# A minibinder against the TrpR-like protein YerC/YecD

The binder covered a mostly helical surface on YerC/YecD, a TrpR-like protein from the Terrabacteria group. On this patch, small threonine, alanine and serine side chains lay among aromatic rings and arginines.

Target sequence: MTPDDWRTSATDELFDAILLVRDRHEAERFFRDLCTLSELHDMAQRWQVVRLLEEGRHYGEISRMTGASTATITRIASWLRHGTGGYRLVLERGAQGRPTARGGSPTR

Starting binder, 82 residues: SLLDVFRRILEEYGGDLDELEDELHAALADAFAPDQLDPPPDEPSPNPHFNALVAFFDRVFEAGEPVDEDAFLAEADRILSQ

Predicted structure:
Amino acid sequence: MTPDDWRTSATDELFDAILLVRDRHEAERFFRDLCTLSELHDMAQRWQVVRLLEEGRHYGEISRMTGASTATITRIASWLRHGTGGYRLVLERGAQGRPTARGGSPTR
Amino acid sequence: SLLDVFRRILEEYGGDLDELEDELHAALADAFAPDQLDPPPDEPSPNPHFNALVAFFDRVFEAGEPVDEDAFLAEADRILSQ
């Protein structure tokens, strides 16, 4: 992998700040201050599309439910399947419903 | 090739148009690198083949009629040959 040109010290600081947020109420306040309404709505739409794709909903249905174009849905699907794994990470934690602590895993 | 993928999808589908649409879009999602598809919010994808194929799929599935495999592949070929 070539050096990652998109990351900067400023983005590192942003991600560190996000890690300080502890619950939904704090997340609402931080992101509302940080984002325009348009930015927040776009991010929420992308996440809704990700969840509906994982549920196995049809593209036409997702488009009607979210207002996203089929082009947008396909772009999100490409990132879900071939991106950095960030969507998959969050989906797996939420979709399984298991506690935040891992269950006892057998040693080998 | 992408055309071979479309052909296989069309040959194997059981007549469910929603499922066909899903599989064709999944093929697009696999065929184009994520960063080639992820434009700024106010701009279309920079890839003209992706843009043309999505527009074509929208026309096909908006009609809600059975898909003519040969006609579909001919149009996809024309798009990909531009």

All structures and effects on binding were computed, not measured. A script chose each trial's edits and applied them to the parent sequence, the best design up to that point. Edits always refer to binder residues.

## Binder helix 2 along the target surface

In trial 1, D18G/Q36L beat the parent sequence on predicted affinity and was carried forward. Binder Q36, late in helix 2, had made no steady contact. L36 packed against target R75 and S78, with backbone hydrogen bonds to R75 and W79, and nearby contact with target H82 shifted from binder P34 to A33. At the helix's other end, G18 gave up most of the packing on target H58. The leucine plausibly helped by burying more surface, though neither edit was tested alone.

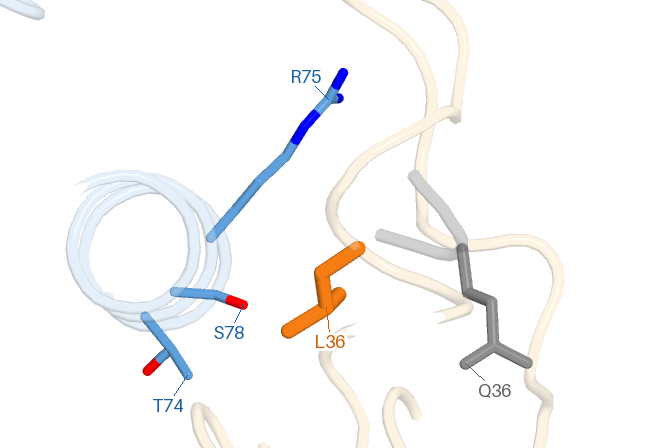
Q36L near target T74, R75 and S78, with the old side chain gray, the new one orange and target residues blue. Each close-up shows one of several predicted models, with close polar atoms joined by dashes; the text follows the consensus of the predictions, so the two can differ.

In trial 2, H25M/L37K sent predicted affinity sharply down. Binder M25 still lay against target Y59 and T70 but lost the histidine's hydrogen bond to T74. Binder K37 stayed on target W79, adding a backbone hydrogen bond, but left H82. The negatively charged D42 residues of binder and target also drew close. Losing a ring at 25 or placing charge among aromatic residues at 37 could each have hurt.

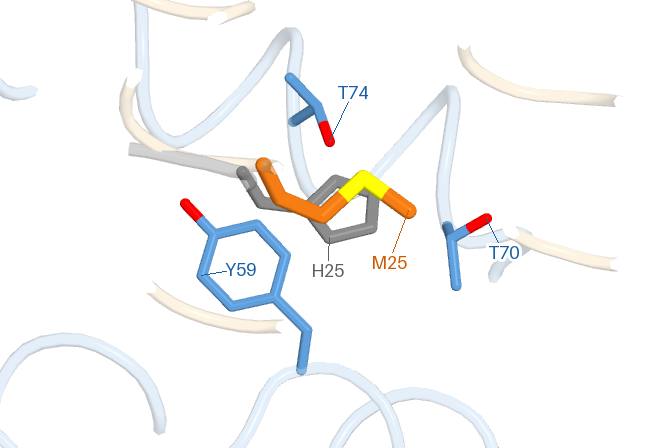
H25M beside target Y59, T70 and T74.

In trial 3, D22S/A26L made the modelled binder stickier, and both edits joined the parent sequence. Binder S22 kept the hydrogen bond to the backbone of target Y59 while shedding the aspartate's packing and its bond to H58. Binder L26 brushed target Y59, A77 and R81, where alanine had grazed only Y59. These contacts did not clearly explain the gain.

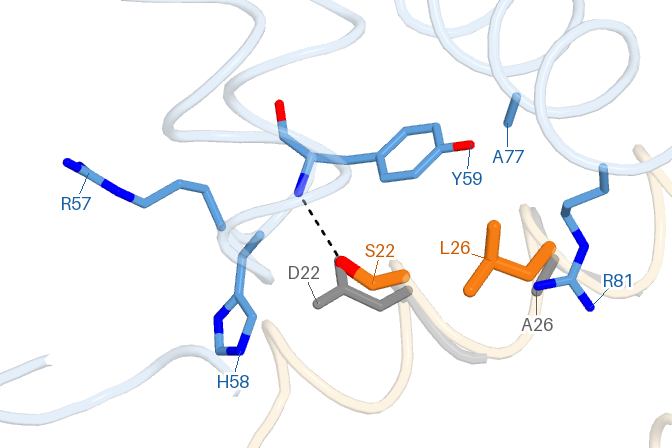
D22S/A26L with target R57, H58, Y59, A77 and R81.

## Binder helices 2 and 3 around target T74

In trial 4, E21I/F50D lost heavily to the parent sequence on predicted affinity, and the binder could not be placed reliably. Binder E21 had only skimmed target Y59, G60 and T70, whereas F50, on helix 3, had rested on target A71 and T74. Replacing that nonpolar ring with a charge seemed the likelier cause.

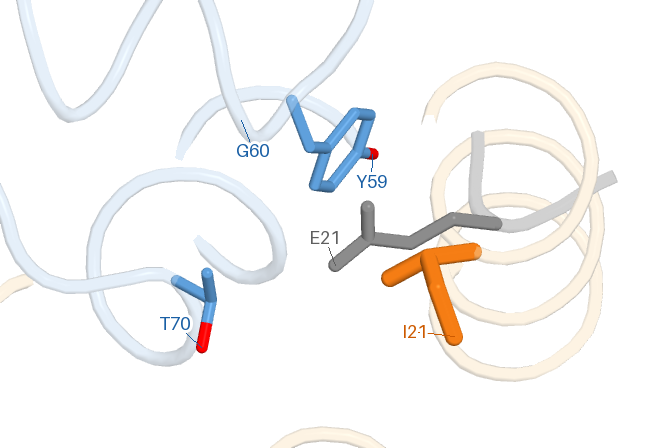
E21I near target Y59, G60 and T70.

In trial 5, D16Q/A29H brought a steep fall in computed affinity and left the binding arrangement uncertain. Binder D16, in a loop, had scarcely reached target H58. Binder A29 had sat against target A77 and S78, with a backbone hydrogen bond to S78, so there was probably little room for a histidine ring.

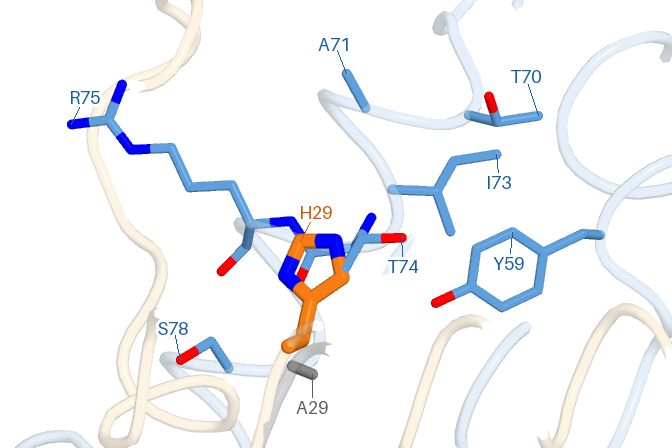
A29H laid onto the parent's pose, with target Y59, T70, A71, I73, T74, R75 and S78.

In trial 6, E19A/L28A rendered the binder far less sticky in the prediction, with no dependable placement. Binder E19 and L28 had only grazed target H58 and T74, respectively, so direct contacts did not explain the loss. The leucine may have supported the binder's own fold.

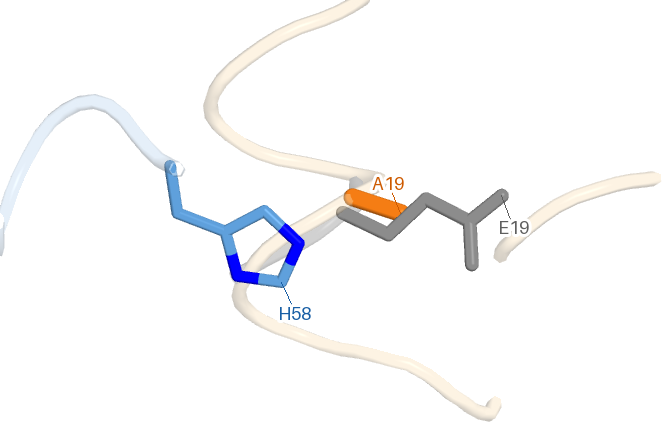
E19A laid onto the parent's pose, beside target H58.

In trial 7, G18N/A29S trailed the parent sequence on predicted affinity. Binder N18 packed against target H58 more than glycine had, and binder S29 retained the alanine's contacts with target A77 and S78. No lost contact accounted for the result, although burying a hydroxyl at 29 may have carried a cost.

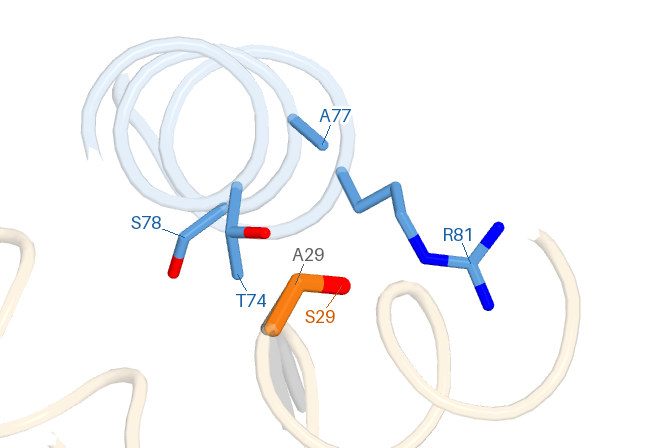
A29S among target T74, A77, S78 and R81.

## The edges at target H58 and H82

In trial 8, S22T/D30G drove expected affinity far down, and no trustworthy complex emerged. Binder S22 had bonded to the backbone of target Y59, while binder D30 had formed a salt bridge with target R81 and a hydrogen bond with H82. Glycine removed that carboxylate and threonine added a branch near the backbone. Either could also have weakened the helix.

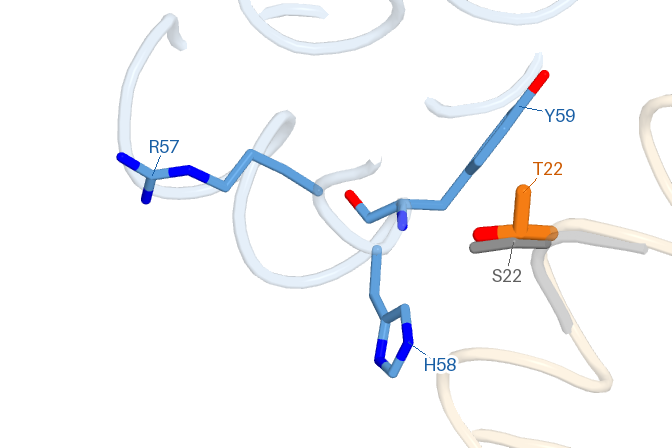
S22T laid onto the parent's pose, with target R57, H58 and Y59.

In trial 9, G18Q/E19N roughly tied with the parent sequence on predicted affinity and was not kept. Binder Q18 turned a glancing contact with target H58 into packing, while position 19 stayed marginal. Covering more of this histidine appeared to offer little.

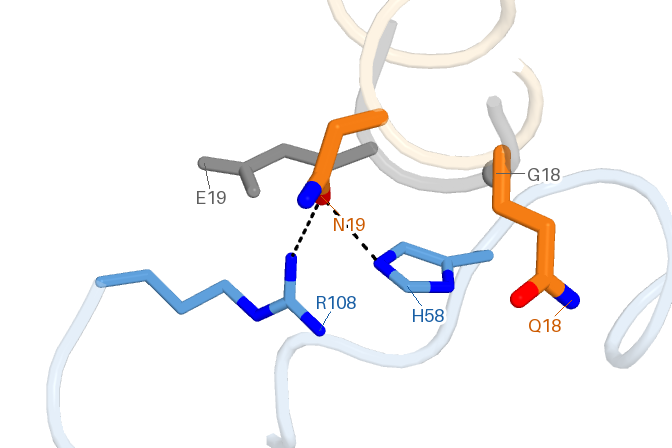
G18Q/E19N with target H58 and R108.

In trial 10, E19L/H25S lowered computed affinity. Binder L19, like the glutamate, hardly met target H58. Binder S25 still touched target Y59 but lost the packing on T70 and the hydrogen bond to T74, suggesting that serine was too small for this space.

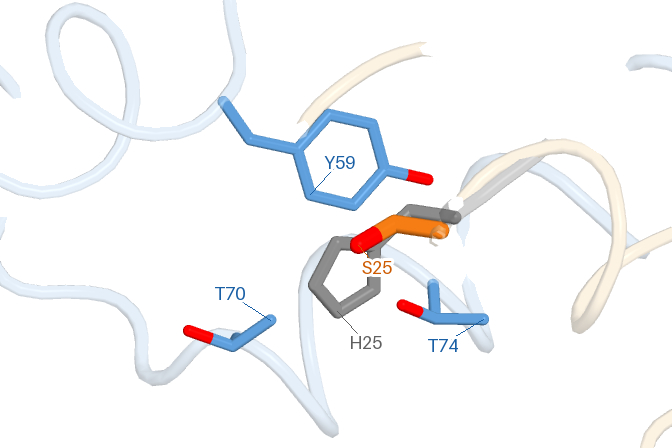
H25S beside target Y59, T70 and T74.

In trial 11, S22V/L36F left the modelled binder much less sticky and its position unresolved. Valine lacked a hydroxyl to offer the backbone of target Y59 and shared threonine's branching. Binder L36 had fitted against target R75 and S78, where a rigid phenyl ring may have been too bulky. The two effects could not be separated.

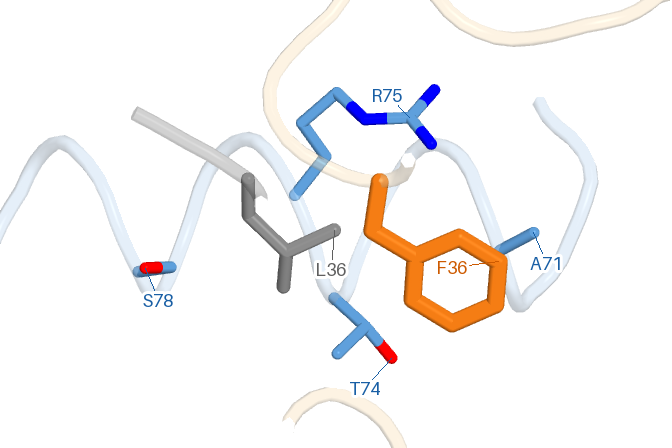
L36F near target A71, T74, R75 and S78.

In trial 12, E19Q/D30E fell far behind the parent sequence on predicted affinity. Yet binder E30 preserved the salt bridge to target R81 and the hydrogen bond to H82, and binder Q19 gained a backbone hydrogen bond to target H58. The local contacts gave no explanation. The longer acid may have shifted the binder, since the D42 residues of the two chains again approached each other.

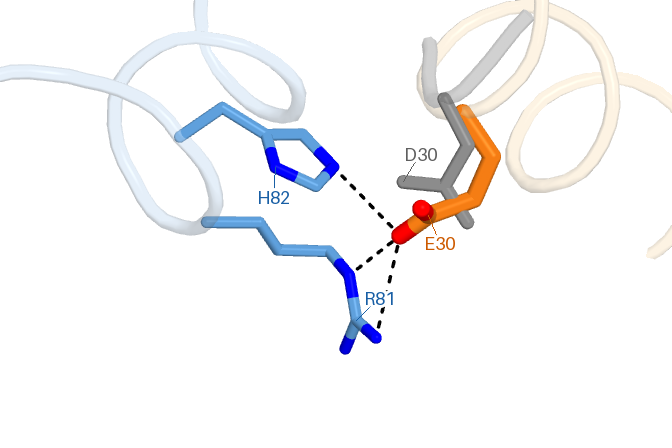
D30E facing target R81 and H82.

## Around target Y59 and W79

In trial 13, E19V/H25F raised predicted affinity, and the variant became the parent sequence. Binder V19 remained at the fringe of target H58. Binder F25 kept the packing on target Y59 and T70 without the hydrogen bond to T74, while binder D30 and D58 gained packing on target H82 and T70, respectively. Alongside the methionine and serine variants, this suggested that a well-fitting ring mattered more than the hydrogen bond, though each variant carried a second edit.

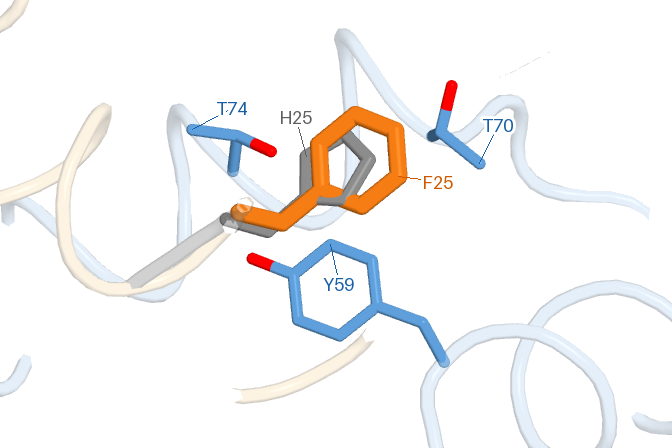
H25F beside target Y59, T70 and T74.

In trial 14, E21A/S45D made the binder less sticky in the model. Binder A21 lost the glutamate's packing against target Y59, while loop position 45 went from a faint contact to a salt bridge with target R75. The new charge pair apparently did not make up for the lost cover on the tyrosine.

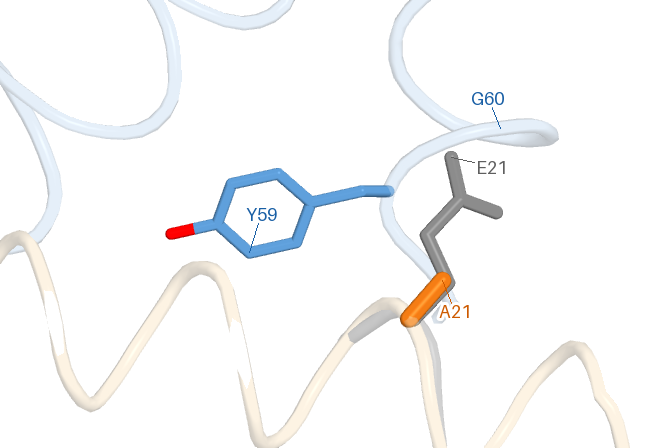
E21A near target Y59 and G60.

In trial 15, F25W/A33L lost to the parent sequence on predicted affinity by a wide margin, with no convincing bound arrangement. Binder F25 had nestled against target Y59 and T70, and binder A33 against target H82. Both edits enlarged side chains already in contact, so either may have crowded the interface.

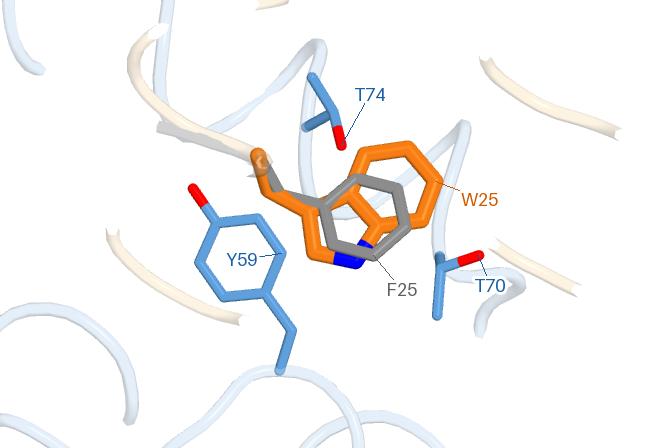
F25W beside target Y59, T70 and T74.

In trial 16, L26K/L37K cut computed affinity sharply. Binder L26 had packed against target Y59 and R81, whereas K26 only brushed the tyrosine. Binder K37 traded packing on target W79, H82 and G83 for a backbone hydrogen bond to W79. As in trial 2, lysine seemed a poor substitute for leucine on this aromatic, positively charged surface.

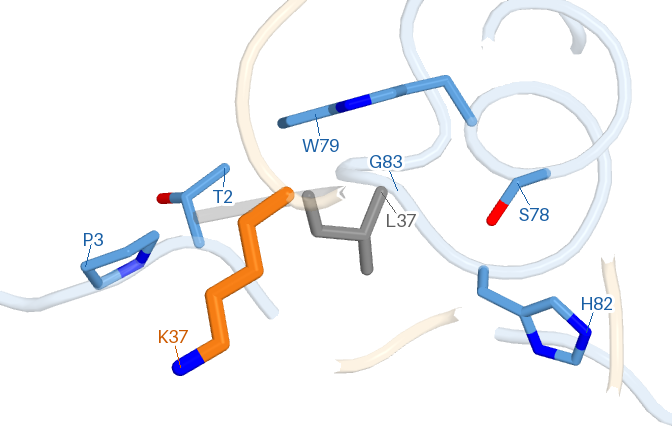
L37K with target T2, P3, S78, W79, H82 and G83.

## The whole interface

The best design came from trial 13 and carried D18G/E19V/D22S/H25F/A26L/Q36L. Its predicted binding was far better than that of the starting design, and its interface was modelled with confidence.

Final sequence: SLLDVFRRILEEYGGDLGVLESELFLALADAFAPDLLDPPPDEPSPNPHFNALVAFFDRVFEAGEPVDEDAFLAEADRILSQ

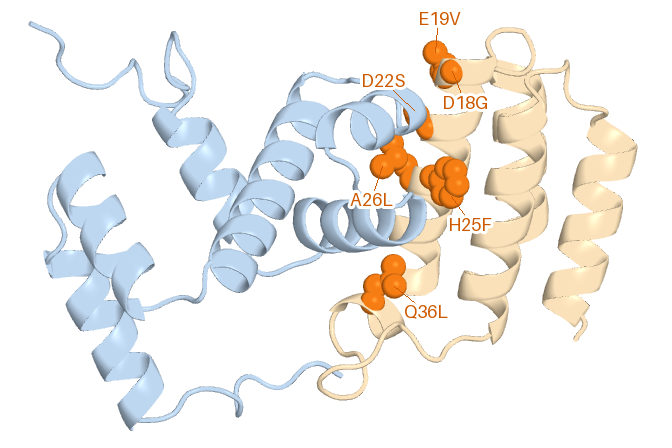
The final complex, with the target pale blue, the binder pale orange and side chains that differ from the start as orange spheres.

Because edits came in pairs, preferences at single positions remained inferences. The predictions favored a largely nonpolar face on binder helix 2: phenylalanine at 25 against target Y59 and T70, leucine at 26 against Y59 and R81, and leucines at 36 and 37 along target R75, S78, W79 and H82. Small alanines suited the close approaches at binder 29 and 33.

Around that face, they favored serine at 22 for the backbone of target Y59, a side chain at 21 long enough to reach that tyrosine, and aspartate at 30 for target R81 and H82. On helix 3, binder F50, V54 and D58 met target T74, A71 and T70, respectively, although V54 and D58 were never varied. Extra contact with target H58 brought no evident benefit.

The predictions disfavored variants with lysine at binder 26 or 37, threonine or valine at 22, methionine, serine or tryptophan at 25, or added bulk at 29, 33 or 36. The same held for trimming binder L28, placing a charge at 50, or replacing binder D30, even with glutamate.